# Designing a minibinder against PulL

The target is the pullulanase secretion protein PulL from Klebsiella pneumoniae: MINPRLQMQQHLQTLTRQAQHAPLVDRLSALQNILSETPGIRLRALSWDAAGNRLQLDIAAVSSQALEQFTQRAQPRFRVRPGDMITKPDGIEGQLTLEEKDG

The starting design is a 92-residue minibinder: SAAEDVIAFLAALARLAGPGFFENFTIEFEEDEDGRVRPPRFELRSRDPEEAERRRRIFQDILARSGGRPPSDEELLRMAREFRRRVREARQ

The predicted pose of the binder on its target:
């Protein structure tokens, strides 16, 4: 007789092990932490490119200091490639690409 | 925030479905002029635009049901499992 609760728990454990090798999960979890730690950053858009293993971010930062904080906090986990940046009276808007580190 | 909740849901969903399920996507986070967060727009790119639209509607429907507070990890996994199930059923 199959115990439905035990069967569900075993299924979740299997899926969790499979997800341990999914780069998207690692990338999203790291991004969530960095955003929660960096006040003054608003995420305007997020794009995922599986072929390149890249997250592309459209962000708005209240100041250059907030943007630098975000970039520095991202560097342990990502290669950060800045895109076009536009200075506005209320801050900075622009694109950052978060790529896989070499190694 | 709403962006952090969406990211957490996507992470849970990717954990369950694998990254190939979301080969390419874009999510836009909108605020009105008063800075209030609006429901995000989710775009899933696919060769089959009808399939992409079905997945988008299912995703937004499940996310909208999270209420006004962040879901727990367990709730996120249930939401992600529901998304995977509904996408499979819609294909049939």
């Amino acid at each position: 007789m199959i115990n439905p609760r035990l069967q569900m728990q075993q299924h979740l454990q299997t899926l969790t092990r499979q997800a341990q090798h999914a780069p998207l999960v690692d990338r999203l979890s790291a991004l969530q932490n960095i955003l929660s730690e960096t006040p003054g950053i608003r995420l305007r858009a997020l794009s995922w490119d599986a072929a390149g293993n890249r997250l592309q971010l459209d962000i708005a930062a209240v100041s250059s200091q907030a943007l630098e904080q975000f970039t520095q906090r991202a560097q342990p986990r990502f290669r950060v490639r800045p895109g076009d940046m536009i200075t506005k009276p209320d801050g900075i808007e622009g694109q950052l690409t978060l790529e896989e580190k070499d190694g | 925030s709403a962006a952090e909740d969406v990211i957490a849901f996507l992470a849970a969903l990717a954990r369950l479905a694998g990254p190939g399920f979301f080969e390419n996507f874009t999510i836009e986070f909108e605020e009105d002029e008063d800075g209030r967060v609006r429901p995000p727009r989710f775009e899933l790119r696919s060769r089959d635009p009808e399939e992409a639209e079905r997945r988008r509607r299912i995703f937004q429907d499940i996310l909208a049901r999270s209420g006004g507070r962040p879901p727990s990890d367990e709730e996120l996994l249930r939401m992600a499992r529901e998304f995977r199930r509904r996408v499979r059923e819609a294909r049939q």

The site combines a helical surface, including target Leu24, Leu28 and Leu31, with a strand running from Arg42 to Asp49. The binder lays helix 1 against the former and pairs strand 1 with the latter. All structures and binding outcomes here are computed predictions, not measurements. Each mutant is made from and compared with the working design, the best one so far.

## The paired strands and helix 1

What do F25A and T26Y do in strand 1?

Result: Predicted affinity decreases, and both are discarded. Binder Phe25 rests against target Leu24 and Trp48, whereas alanine keeps its contact and backbone hydrogen bond with Trp48 but loses Leu24. Binder Tyr26 trades threonine's hydrogen bond to target Ser47 for packing against Ala45 and Ser47. Either loss could be responsible.

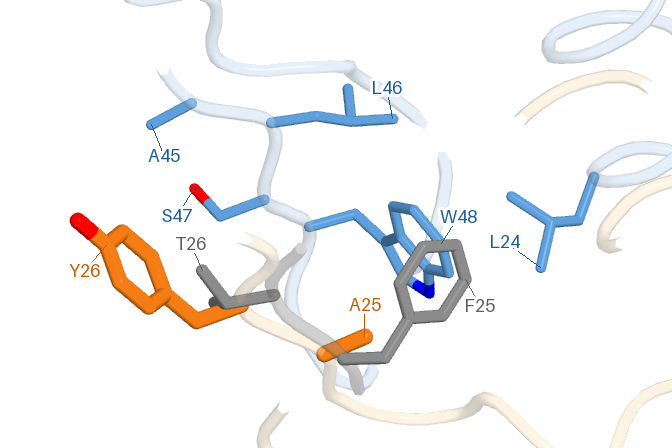
F25A and T26Y are shown with old side chains in gray, new ones in orange, and target Leu24, Ala45, Ser47 and Trp48 in blue. Throughout, dashed lines are the polar contacts of just the one model drawn; the discussion ignores those that don't recur across predictions.

How does E4Q in helix 1 fare with R81K in helix 3?

Result: Predicted affinity is essentially unchanged, so neither is kept. Binder Gln4 shifts the packing and hydrogen bond from target Ser36 to Leu35. Binder position 81 has no lasting target contact with either side chain.

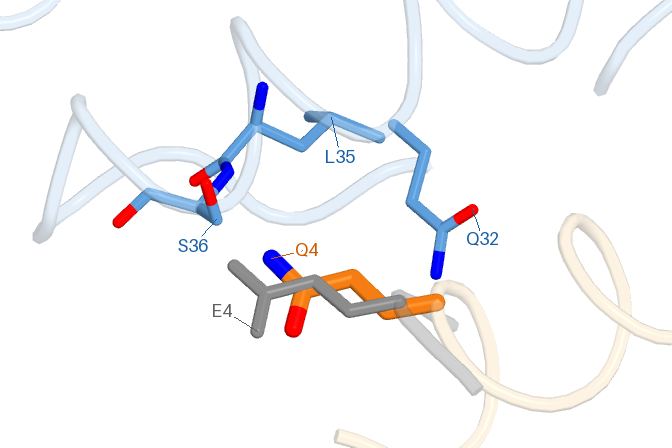
E4Q appears beside target Gln32, Leu35 and Ser36.

What follows from R15Q in helix 1 and E28K in strand 1?

Result: The mutant is expected to bind about as well and is set aside. Binder Arg15 lies against target Val25, while glutamine meets Leu12, Leu15 and Thr16, hydrogen bonding to Thr16 and the Leu12 backbone. Binder position 28 only grazes target Arg44 and Ala45, whichever charge it carries.

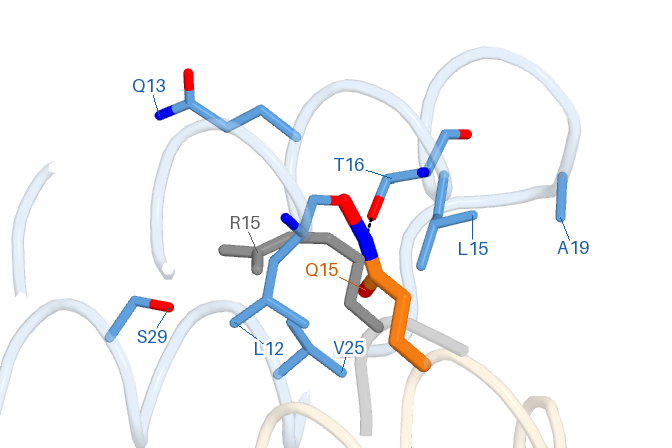
R15Q is drawn with target Leu12, Leu15, Thr16 and Val25.

## The Arg42 end of the site and binder strand 2

What happens with A3E in helix 1 and E31R in the loop after strand 1?

Result: The pair is predicted to strengthen binding and enters the working design. Binder Glu3 makes slight contact with target Arg42 and Leu43, and binder Leu10 now reaches target Leu28. However, E31R replaces a salt bridge to target Arg42 with a nearby like charge, normally a penalty. The contacts do not clearly explain the gain.

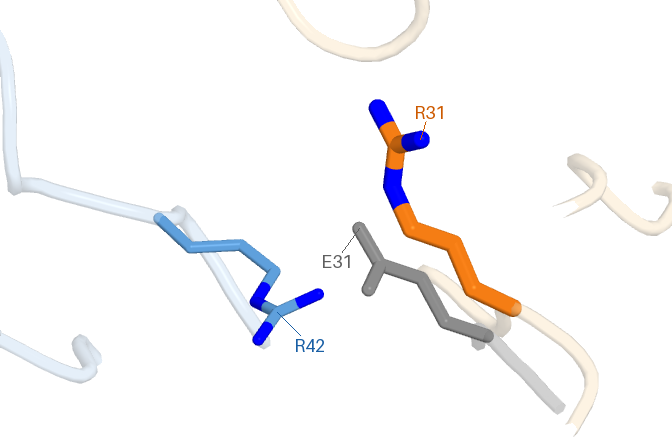
E31R is shown next to target Arg42.

What is the effect of E43R in strand 2?

Result: Predicted affinity holds level, and the mutation is dropped. Neither side chain engages the target steadily, which may be why reversing the charge matters little.

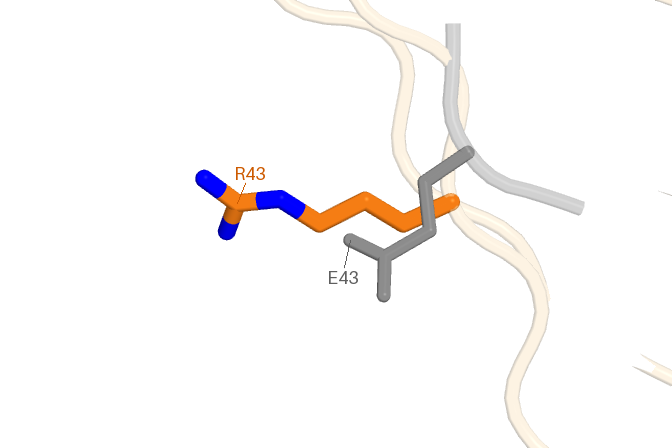
E43R is shown with no target residue close enough to draw.

## Helix 1 and the length of strand 1

How do E4S and A14L affect helix 1?

Result: Little change in affinity is expected, and neither is retained. Binder Ser4 loses glutamate's hydrogen bond to the target Ser36 backbone and only brushes that region. Binder Leu14 touches target Leu24 as alanine does, although binder Phe22 loses its contacts with target Leu24 and Trp48.

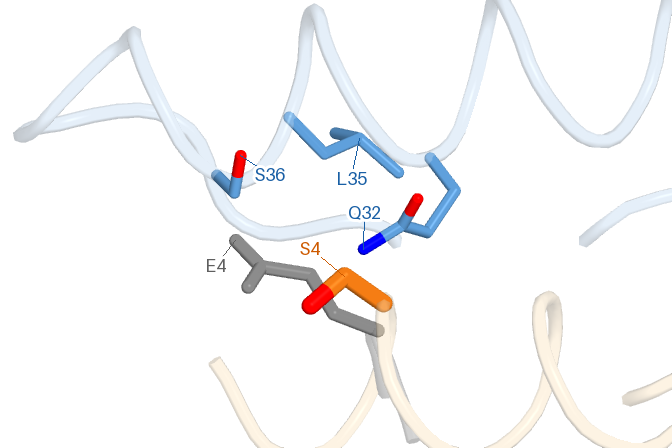
E4S appears with target Gln32, Leu35 and Ser36.

What comes of F25Y and E28D in strand 1?

Result: This mutant is expected to be a far weaker binder and is rejected. It cannot be placed reliably on the target, so its contacts are unknown. Binder Phe25 sits among target Leu24, Leu46 and Trp48, where burying a tyrosine hydroxyl could be costly. E28D alters a more peripheral residue but may contribute.

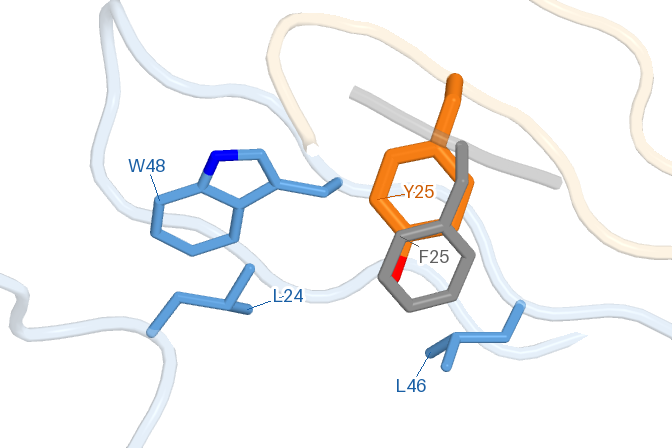
F25Y is drawn with target Leu24, Leu46 and Trp48.

What does I27V do in the middle of strand 1?

Result: Binding is predicted to stay much the same, and isoleucine remains. Both residues make a backbone hydrogen bond with target Leu46. Both are also β-branched and suit a strand, which probably explains the tolerance.

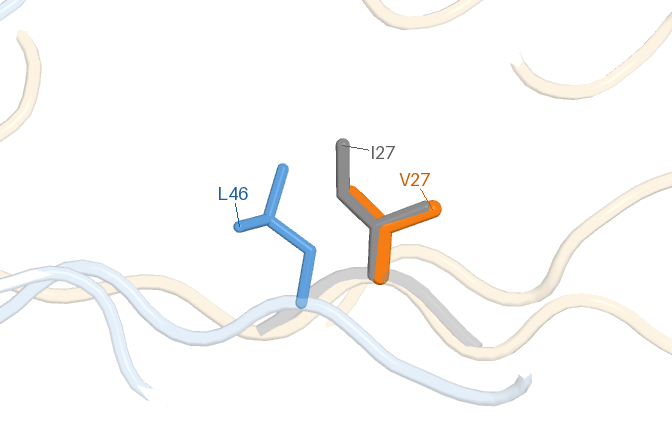
I27V is shown beside target Leu46.

How does F29M fare further along strand 1?

Result: It is expected to reduce affinity, so phenylalanine stays. Methionine preserves packing against target Leu43 and Arg44, along with the backbone bond to Arg44. Elsewhere, binder Glu4, Leu10 and Phe25 lose touch with target Leu35, Leu28 and Leu46, respectively. A rigid ring may seat the binder better than a flexible chain.

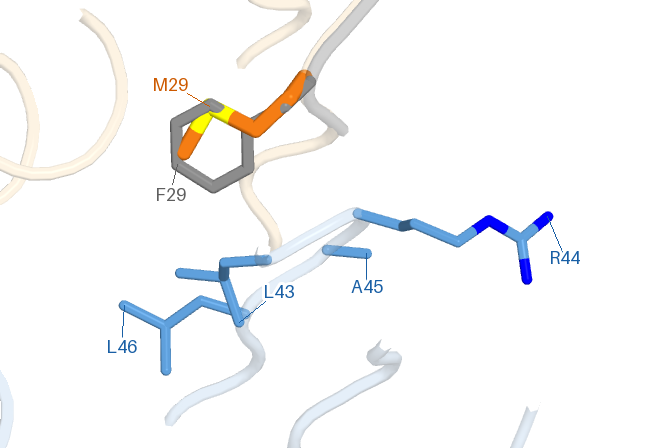
F29M appears with target Leu43, Arg44, Ala45 and Leu46.

What about L10Y in helix 1 with E28W in strand 1?

Result: Predicted affinity decreases, and the working design stands. Binder Tyr10 keeps leucine's contact with target Leu28, while binder Trp28 settles against target Ala45, which glutamate only skims. These contacts offer no clear reason for the decline.

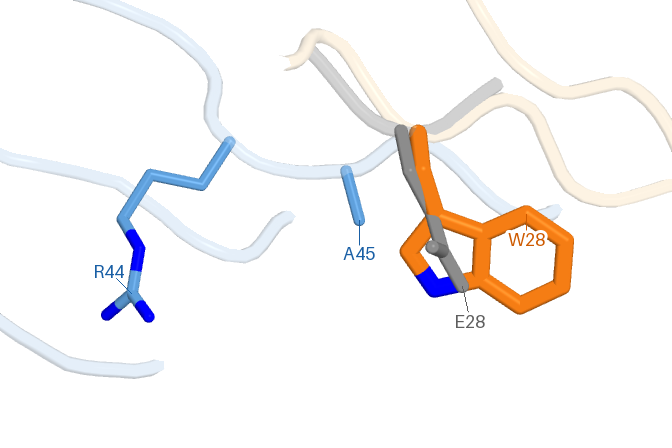
E28W is shown with target Arg44 and Ala45.

## The Asp49 end of the site and binder helix 3

What do N24R in strand 1 and L44P in strand 2 bring?

Result: The mutant is expected to be a stronger binder, and both mutations carry forward. Binder Arg24, like asparagine, only brushes target Trp48 and Asp49, though its positive charge may complement Asp49. Binder position 44 has no stable target contact before or after, so proline would presumably act through the fold. Neither mutation can be credited alone.

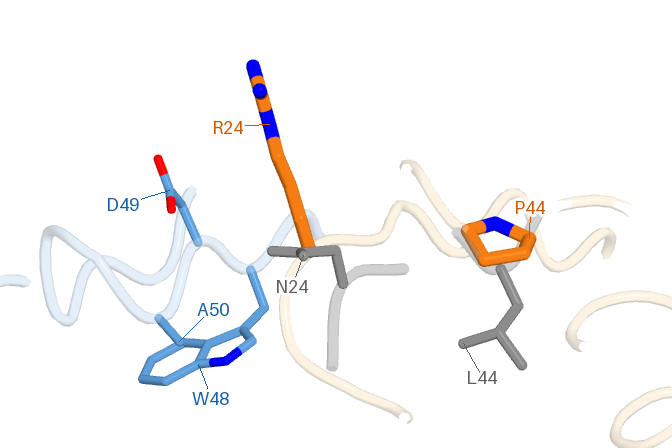
N24R and L44P are shown with target Trp48, Asp49 and Ala50.

How does L76K in helix 3 turn out?

Result: Predicted affinity increases, and L76K joins the working design. Leucine grazes target Leu12, whereas lysine makes no persistent contact, and binder Ile7 gains packing against target Gln32. The benefit appears indirect, perhaps because lysine suits a position open to solvent.

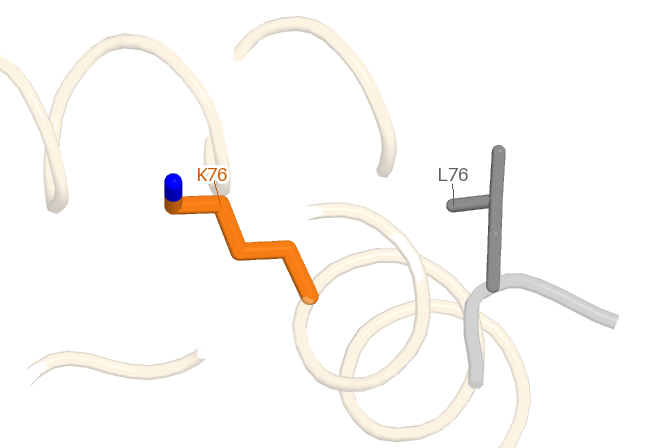
L76K is shown with the old binder overlaid on the new pose and no target residue near enough to draw.

## Helix 1 and the loop into strand 1

What happens when E4A in helix 1 accompanies I27V in strand 1?

Result: Together they are predicted to weaken binding and are not kept. Binder Ala4 loses glutamate's packing against target Leu35 and Ser36 and its hydrogen bond, while binder Val27 stays paired with target Leu46. I27V alone is neutral in an earlier working design, which points toward E4A. Yet the serine mutant loses the same bond without a net penalty, so that bond is an incomplete explanation.

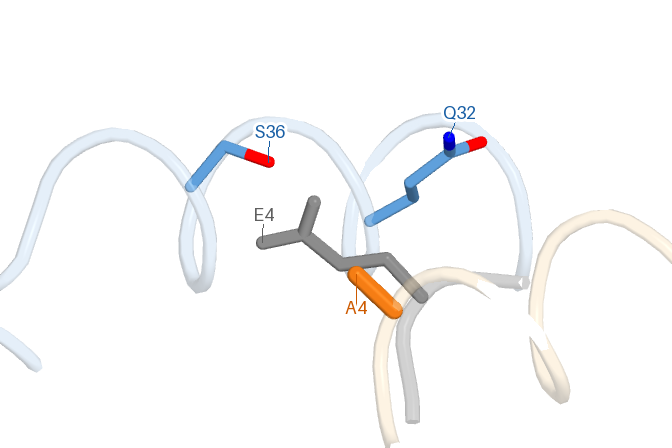
E4A is drawn with target Gln32 and Ser36, the old binder overlaid on the new pose.

What do E23G and R24E do where the loop enters strand 1?

Result: They are expected to reduce affinity, and both are dropped. Binder Gly23 loses the backbone bond to target Ala50. Binder Glu24 gains hydrogen bonds to the backbone of target Ala50 and Ala51, but puts a negative charge beside Asp49. Binder Phe22 also lets go of target Leu24 and Trp48. Repulsion, a looser loop or both may be at work.

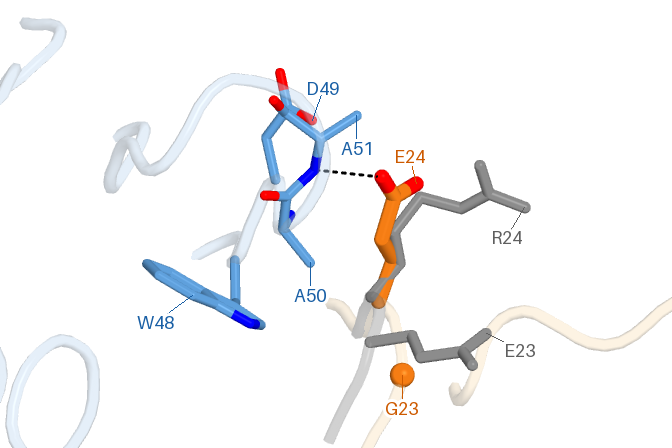
R24E and E23G appear with target Trp48, Asp49, Ala50 and Ala51.

How does A11V in helix 1 fare with R24N in strand 1?

Result: Predicted affinity hardly moves, and the working design is retained. Binder Val11 contacts target Leu28 just as alanine does. Binder Asn24 hydrogen bonds to the target Ala50 backbone, while binder Glu23 loses its bond there. Arginine therefore seems dispensable, unless valine offsets its loss.

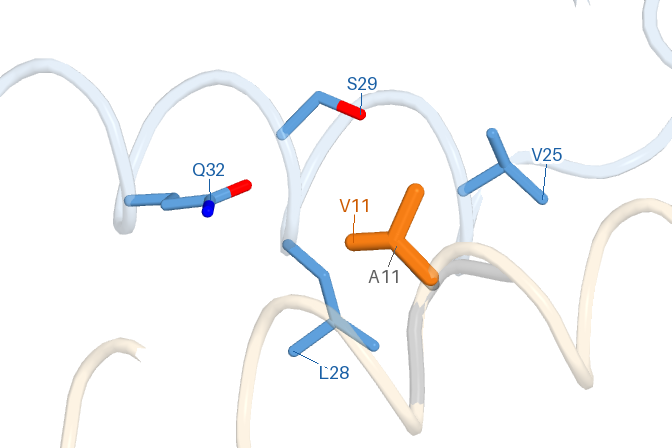
A11V is shown with target Val25, Leu28, Ser29 and Gln32, the old binder superimposed on the new pose.

What follows from A11H in helix 1 and F22W in the loop?

Result: Predicted affinity decreases sharply, and the pair is rejected. Binder Trp22 keeps phenylalanine's contacts with target Leu24 and Trp48. Binder His11 spreads beyond target Leu28 to Val25 and Ser29, while binder Ile7 loses target Leu28 and Leu31. The larger, more polar histidine may lever the helix away, although tryptophan could share the blame.

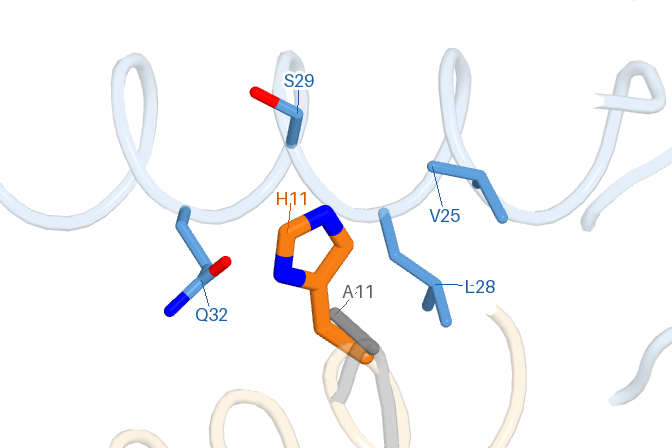
A11H appears among target Val25, Leu28, Ser29 and Gln32.

What is the effect of A14F in helix 1?

Result: It is predicted to weaken binding greatly, so alanine stays. The ring reaches target Leu28 as well as Leu24, and binder Phe22 loses its contacts with target Leu24 and Trp48. The tolerated A14L mutant loses those too, so the ring's rigid bulk is a likelier cause than that loss alone.

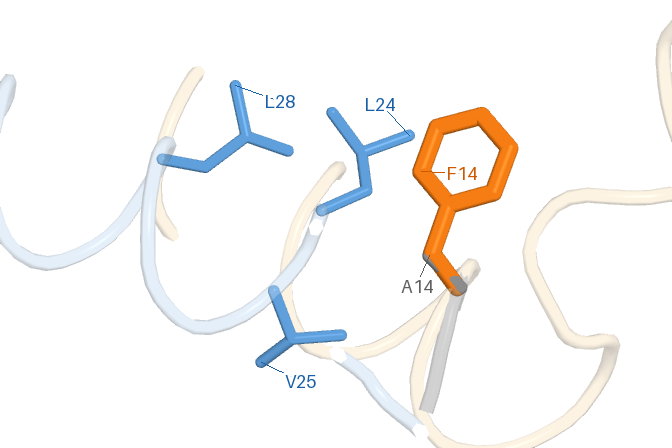
A14F is drawn with target Leu24, Val25 and Leu28, the old binder overlaid on the new pose.

## The whole interface

The best design carries A3E, N24R, E31R, L44P and L76K, and is expected to be a far stronger binder than the starting design. Its interface is predicted with confidence.

Its sequence is: SAEEDVIAFLAALARLAGPGFFERFTIEFERDEDGRVRPPRFEPRSRDPEEAERRRRIFQDILARSGGRPPSDEEKLRMAREFRRRVREARQ

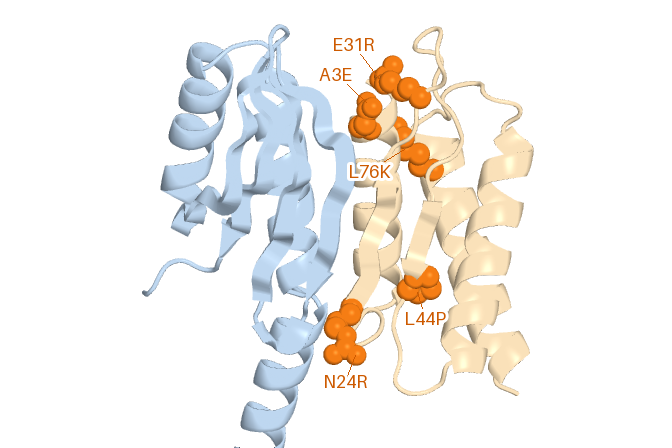
The final complex shows the target in pale blue and the binder in pale orange, with side chains that differ from the start as orange spheres.

The predictions favor a binder that pairs its backbone with the target strand: binder Glu23, Phe25, Ile27 and Phe29 bond to target Ala50, Trp48, Leu46 and Arg44, respectively. Binder Thr26 adds a hydrogen bond to target Ser47. Phenylalanine is preferred to methionine at binder position 29 and appears best at 25, while 27 accepts isoleucine or valine.

Against the target's helical leucines, the favored binder presents hydrophobic Ile7 and Phe22, with small Ala11 and Ala14 between them. Valine at 11 and leucine at 14 seem tolerated, as do glutamine and serine in place of Glu4, which meets target Leu35 and Ser36.

The predicted gains come from mutations at the rim or away from the interface, with only L76K tested alone. The predictions argue against phenylalanine at binder position 14. Less certainly, because these mutations come in pairs, they also disfavor histidine at 11, alanine or tyrosine at 25, alanine at 4, aromatics at 10 and 28 together, and glycine at 23 combined with an acid beside target Asp49.